The target was a galactoside O-acetyltransferase from Bacillota, with this sequence: MNIFKYIFSIPKTILINFKIFPIKTAIKLPILVGYNLKIGEIHKNSIIINSPISRFMIKINITEGSEGVNFSYLKNGYLKVSKNSKIIFNGKADFAIGTAIRVEKEGIISFGSRFNCNKNCFFACDKNIIFGNNVLLGWNVNIRDCDGHKIFKNSRMINCDKEVVIGNNVWVGANVDILKGSQIPNNCIIGYRSCITKMFYEENCVIAGYPASILQKDVNWEI

The starting design was a 63-residue minibinder: MSLRELVIAVLRDKGLLKYDDEGYAQVEIGDKKINVFKRKDHYKVFVFMKDTKENYYIPVSEV

None of the binders here was made or tested, so every structure and every effect on binding is a prediction.

The site lay across several strands of the target, where Ile48, Ile88, Ile108 and Ile130 offered a hydrophobic surface. Around them stood polar and charged residues, including Asn50, Lys83, Asn84, Lys86, Asn90, Glu106 and Asn128. The binder faced this surface with four strands, laying its Tyr24, Phe37, Phe46 and Phe48 against the isoleucines. Each mutant was compared with the template, meaning the best design up to that point.

## Mutant 1: position 55

With p.Asn55Gln, the predicted association with the target seemed to hold. On the binder's fourth strand, Asn55 had rested against target Ile130 and hydrogen-bonded to target Glu163. Glutamine, one methylene longer, kept the packing but lost the bond, which apparently mattered little here. The starting design remained the template.

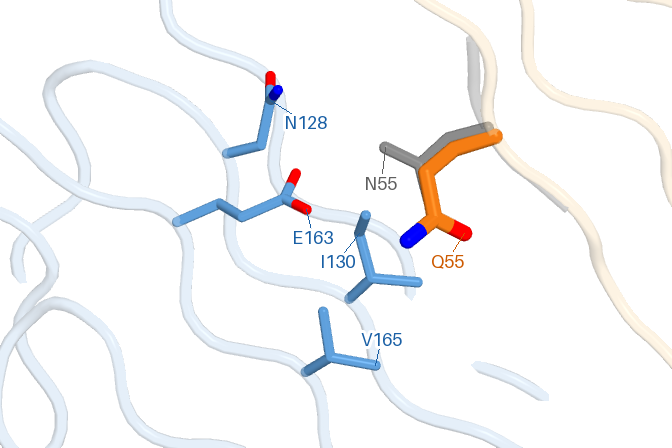
Binder substitution p.Asn55Gln near target Asn128, Ile130 and Glu163, with the old side chain gray, the new one orange and the target's residues blue. In every panel, a dashed line is a polar contact in that particular model; a bond that most other predictions lack is treated as absent in the text.

## Mutant 2: positions 22, 35 and 44

For p.Glu22Asp + p.Asn35Leu + p.Lys44Leu, modelled binding was on par with the template's. In a binder loop, Asp22 kept the salt bridge to target Lys86 and added one to Lys83. Leu35 exchanged a hydrogen bond with target Asn50 for packing on Ile88. Leu44 still touched target Ile108 but could not make lysine's bonds to Asn128 and the backbone of Glu106 and Lys127. Binder Lys53 also lost some packing. Gains and losses may have cancelled, and the template stayed.

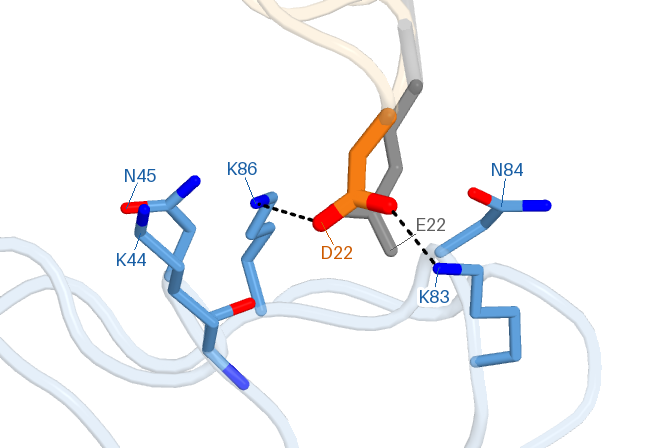
Binder p.Glu22Asp near target Lys83, Asn84 and Lys86.

## Mutant 3: position 18

The predicted affinity conferred by p.Lys18His exceeded the template's. Neither side chain at this loop position made steady contact with the target, and elsewhere binder Lys33 stopped packing against target Asn50. The contacts did not explain the gain, but His18 went into the template.

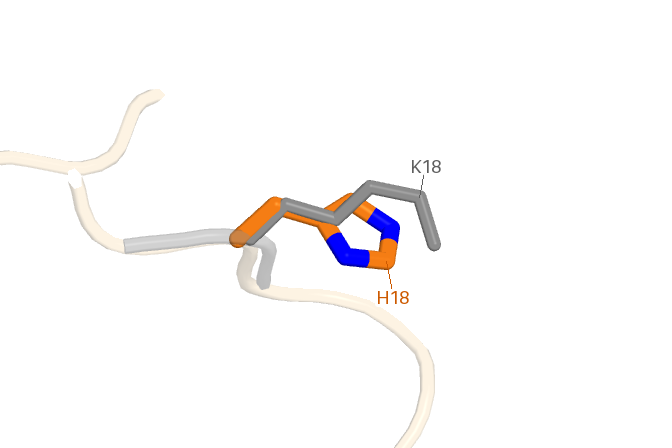
Binder p.Lys18His, with no target residue close enough to be drawn.

## Mutant 4: positions 22 and 37

The p.Glu22Arg + p.Phe37Met mutant was predicted to bind far less strongly. It could not be placed reliably on the target, so only the old contacts offered clues. Binder Glu22 had paired with target Lys83 and Lys86, which would tend to repel arginine. Phe37, on the second strand, had covered target Ile48, Lys86, Ile88 and Ile108, a broad patch that flexible methionine might fill poorly. Either change could have been responsible, and neither was kept.

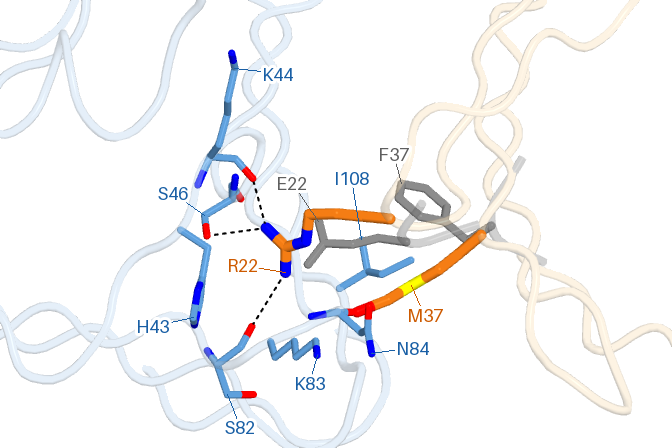
Binder p.Glu22Arg + p.Phe37Met, with target residues including Lys83, Asn84 and Ile108.

## Mutant 5: positions 21, 33 and 53

The computed affinity of p.Asp21Ser + p.Lys33Ser + p.Lys53Pro probably sank below the template's, and its binding position was uncertain. In the binder, Asp21 had no stable contact, Lys33 had reached the backbone of target Asn50, and Lys53 had lain along target Ile130, Phe131 and Gly132. Serine has little reach, and proline, lacking a backbone NH, often disrupts a strand. All three were discarded.

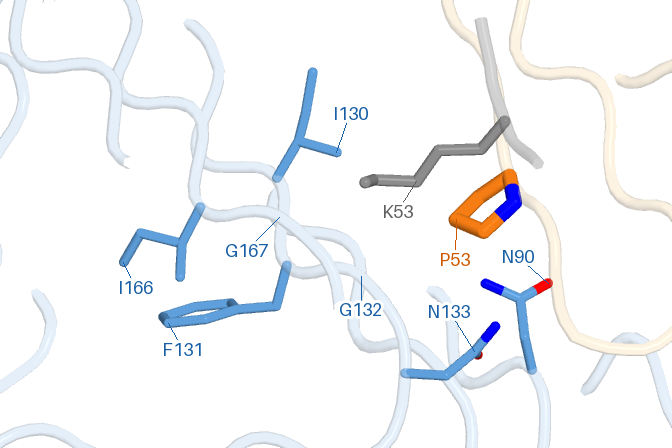
Binder p.Lys53Pro near target Ile130, Phe131 and Gly132.

## Mutant 6: positions 22 and 37

Together, p.Glu22Met + p.Phe37Leu were expected to lower affinity, and no dependable arrangement of the complex emerged. Methionine offered no charge to the target's lysines, while leucine was hydrophobic but smaller than the ring it replaced. Greasiness alone may not have sufficed at binder position 37, though the two effects could not be separated. The template stood.

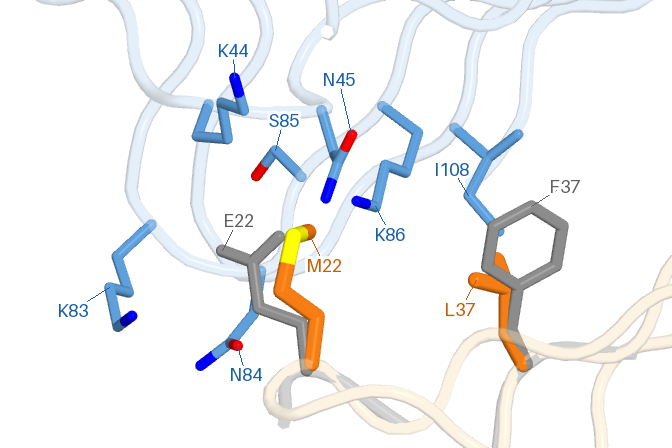
Binder p.Glu22Met + p.Phe37Leu laid onto the earlier design's pose, near target Lys83, Lys86 and Ile108.

## Mutant 7: positions 22 and 39

With p.Glu22Ser + p.Arg39Leu, the modelled association seemed to deteriorate, and the binder's placement became doubtful. Its loop residue Arg39 had formed a salt bridge with target Glu106 and a hydrogen bond to the backbone of Asn84. Leucine could do neither, and Ser22 removed another charged anchor. Losing both plausibly loosened this edge of the interface, and the pair was dropped.

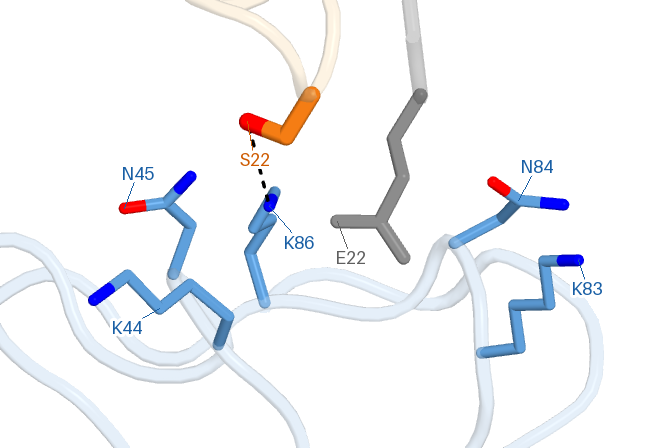
Binder p.Glu22Ser near target Lys83, Asn84 and Lys86.

## Mutant 8: positions 20, 24 and 53

For p.Asp20Arg + p.Tyr24Arg + p.Lys53Glu, predicted binding was much weaker than the template's, with no trustworthy pose. Binder Asp20 had only grazed target Asn45, but Tyr24, on the first strand, had covered target Ile48. Arginine there put a charge where a ring had met a hydrocarbon, a likely mismatch. The charge reversals at binder positions 20 and 53 may have contributed too. None was retained.

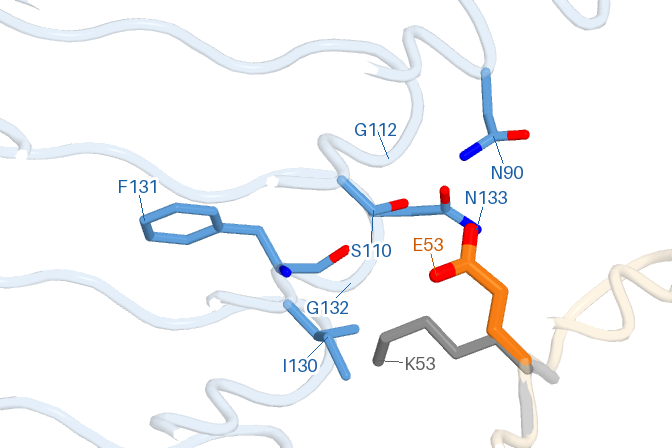
Binder p.Lys53Glu laid onto the earlier design's pose, near target Ile130, Phe131 and Gly132.

## Mutant 9: positions 22 and 35

The computed affinity conferred by p.Glu22Met + p.Asn35Asp trailed the template's, and the bound position was unresolved. Binder Asn35 had hydrogen-bonded to target Asn50, whereas an aspartate side chain can accept such bonds but not donate them. Since Leu35 had been tolerated in mutant 2, the new charge or the missing acid at position 22 seemed likelier causes than that bond alone. The template was unchanged.

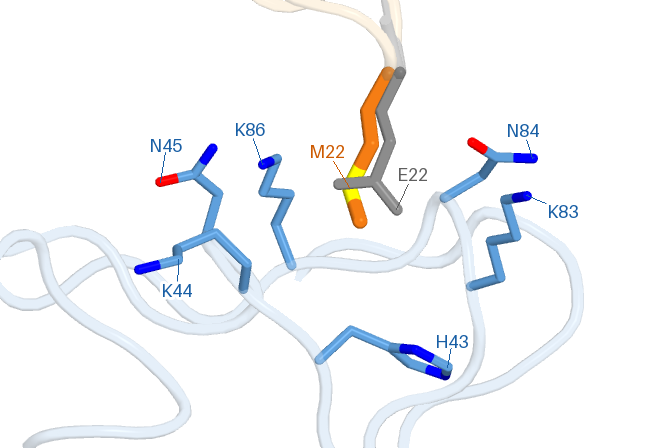
Binder p.Glu22Met near target Lys83, Asn84 and Lys86.

## Mutant 10: position 55

The p.Asn55Gln mutant, now on the His18 template, was predicted to bind less strongly and could not be positioned with confidence. Binder Asn55 had again touched target Ile130 and Glu163. The same substitution had been modelled as neutral alongside Lys18, and the contacts did not account for the difference. It was not kept.

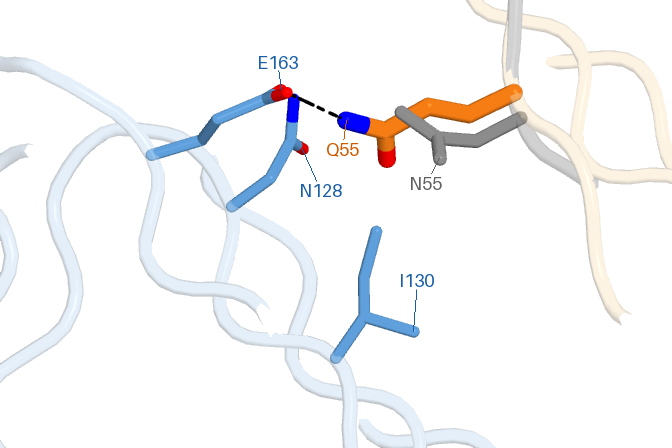
Binder p.Asn55Gln near target Asn128, Ile130 and Glu163.

## Mutant 11: positions 18, 46 and 59

The predicted affinity of p.His18Lys + p.Phe46Trp + p.Pro59Glu probably rose far above the template's. On the binder's third strand, Phe46 had touched target Ile108 and Ile130, and Trp46 also reached Ile88 and Ser110. The restored Lys18 made no steady contact, and Glu59 merely brushed target Asn128, although removing proline may have regularized the fourth strand.

The pose also shifted. Binder Phe48 moved from target Ile88 toward Asn50 and Ser51, and binder Asn55 left target Ile130. This comparison could not apportion the credit, and all three substitutions entered the template.

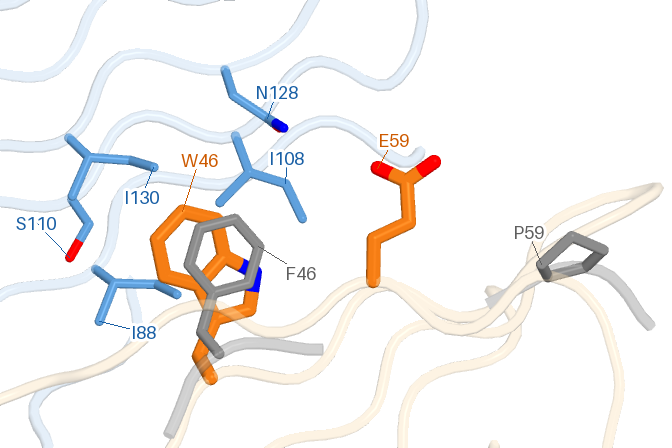
Binder p.Phe46Trp + p.Pro59Glu near target Ile88, Ile108, Ser110, Asn128 and Ile130.

## Mutant 12: positions 39, 57 and 59

The combination p.Arg39Lys + p.Tyr57Val + p.Glu59Asn was expected to lower affinity sharply, and it yielded no reliable complex. Lysine kept the charge of binder Arg39 but lacked the branched group that had engaged both target Asn84 and Glu106. Binder Tyr57 had packed against target Asn128 and Ile130 and hydrogen-bonded to the former, roles valine was probably too short and nonpolar to fill. Asn59 removed a charge with little direct contact. The set was rejected.

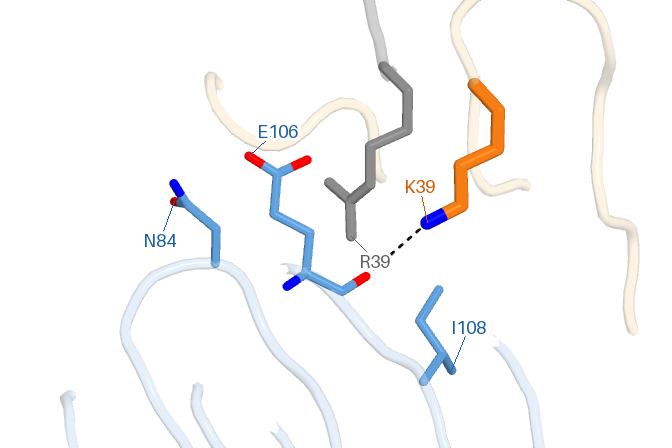
Binder p.Arg39Lys near target Asn84, Glu106 and Ile108.

## Mutant 13: positions 22, 37 and 55

With p.Glu22Arg + p.Phe37Ser + p.Asn55Phe, the computed association seemed to deteriorate greatly, leaving the binder's position unclear. Arginine again replaced the acid facing target Lys86, and tiny, polar Ser37 presumably left the target's isoleucines uncovered. Phe55 put a bulky ring where the binder's asparagine had met target Asn90. Any of these could have hurt, and the template stayed.

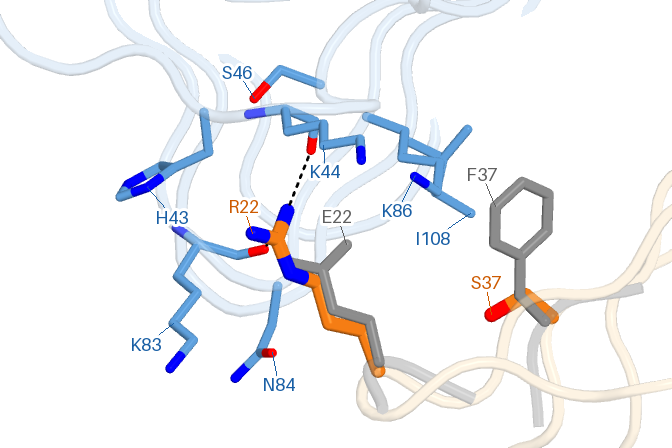
Binder p.Glu22Arg + p.Phe37Ser, with target residues including Asn84, Lys86 and Ile108.

## Mutant 14: positions 46 and 55

For p.Trp46Phe + p.Asn55Gln, modelled binding was stronger than the template's. Binder Phe46 kept all of tryptophan's partners, target Ile88, Ile108, Ser110 and Ile130, so the larger ring was not needed to reach them. Binder Asn55 had only leaned on target Asn90, while Gln55 also hydrogen-bonded to Asn90 and Ser110. Binder Tyr57 lost its packing on target Asn128.

The shifted pose may have given glutamine partners it had lacked earlier, although its share of the gain was not isolated. Both substitutions were carried forward.

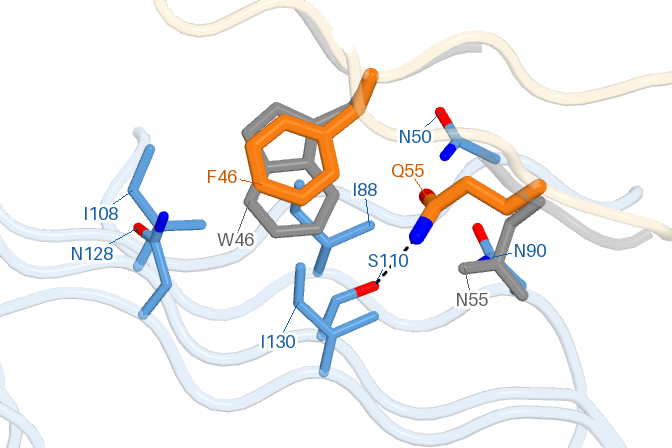
Binder p.Trp46Phe + p.Asn55Gln near target Ile88, Asn90, Ile108, Ser110 and Ile130.

## Mutant 15: positions 24 and 37

The predicted affinity conferred by p.Tyr24Trp + p.Phe37Tyr trailed the template's. Binder Trp24 kept target Ile48 and added Asn45, and binder Glu22 gained a salt bridge to target Lys83. Tyr37 held target Lys86, Ile88 and Ile108 but lost Ile48. Its hydroxyl may have suited the hydrophobic patch poorly, or the neighboring tryptophan may have crowded it. Neither was adopted.

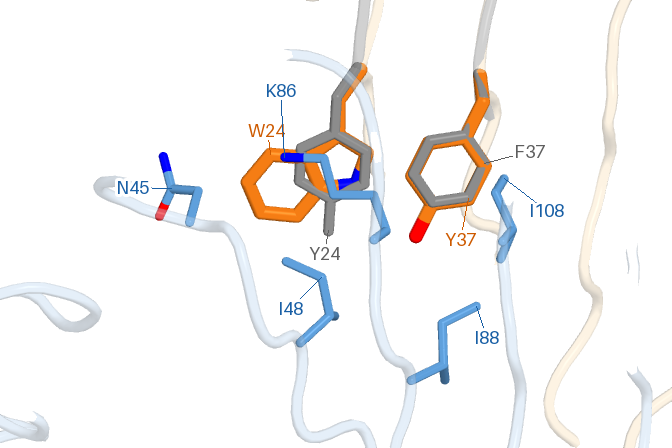
Binder p.Phe37Tyr + p.Tyr24Trp near target Asn45, Ile48, Lys86, Ile88 and Ile108.

## The design and its target

The best design overall was mutant 14: MSLRELVIAVLRDKGLLKYDDEGYAQVEIGDKKINVFKRKDHYKVFVFMKDTKEQYYIEVSEV

It was predicted to bind far better than the starting design, with a confidently modelled interface. After the reversions at positions 18 and 46, only p.Asn55Gln + p.Pro59Glu remained. Because p.Asn55Gln alone had been modelled as neutral in the starting design, p.Pro59Glu appeared important, at least alongside Gln55. Glu59 made no steady target contact, which suggested an indirect effect through the strand's shape or the pose.

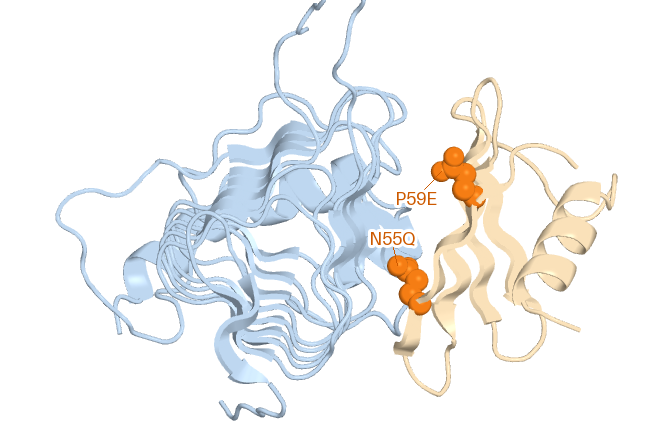
The final complex, with the target pale blue, the binder pale orange and the side chains that differ from the start as orange spheres.

The predictions favored an aromatic center, with binder Phe37 and Phe46 spanning the target's isoleucines, Tyr24 on target Ile48, Tyr57 on target Ile130 and Asn128, and Phe48 beside target Asn50 and Asn90. Around that center they favored matched polar partners: an acid at binder position 22 for the target's Lys83 and Lys86, Arg39 for its Glu106 and Asn84, and, with Glu59 present, Gln55 for its Asn90 and Ser110.

They disfavored designs that removed or reversed the charge at binder position 22, replaced Phe37 or Arg39, stripped the rings from positions 24 or 57, or carried proline in the fourth strand. Most of those warnings came from combined substitutions, so they applied more firmly to the combinations than to any single residue.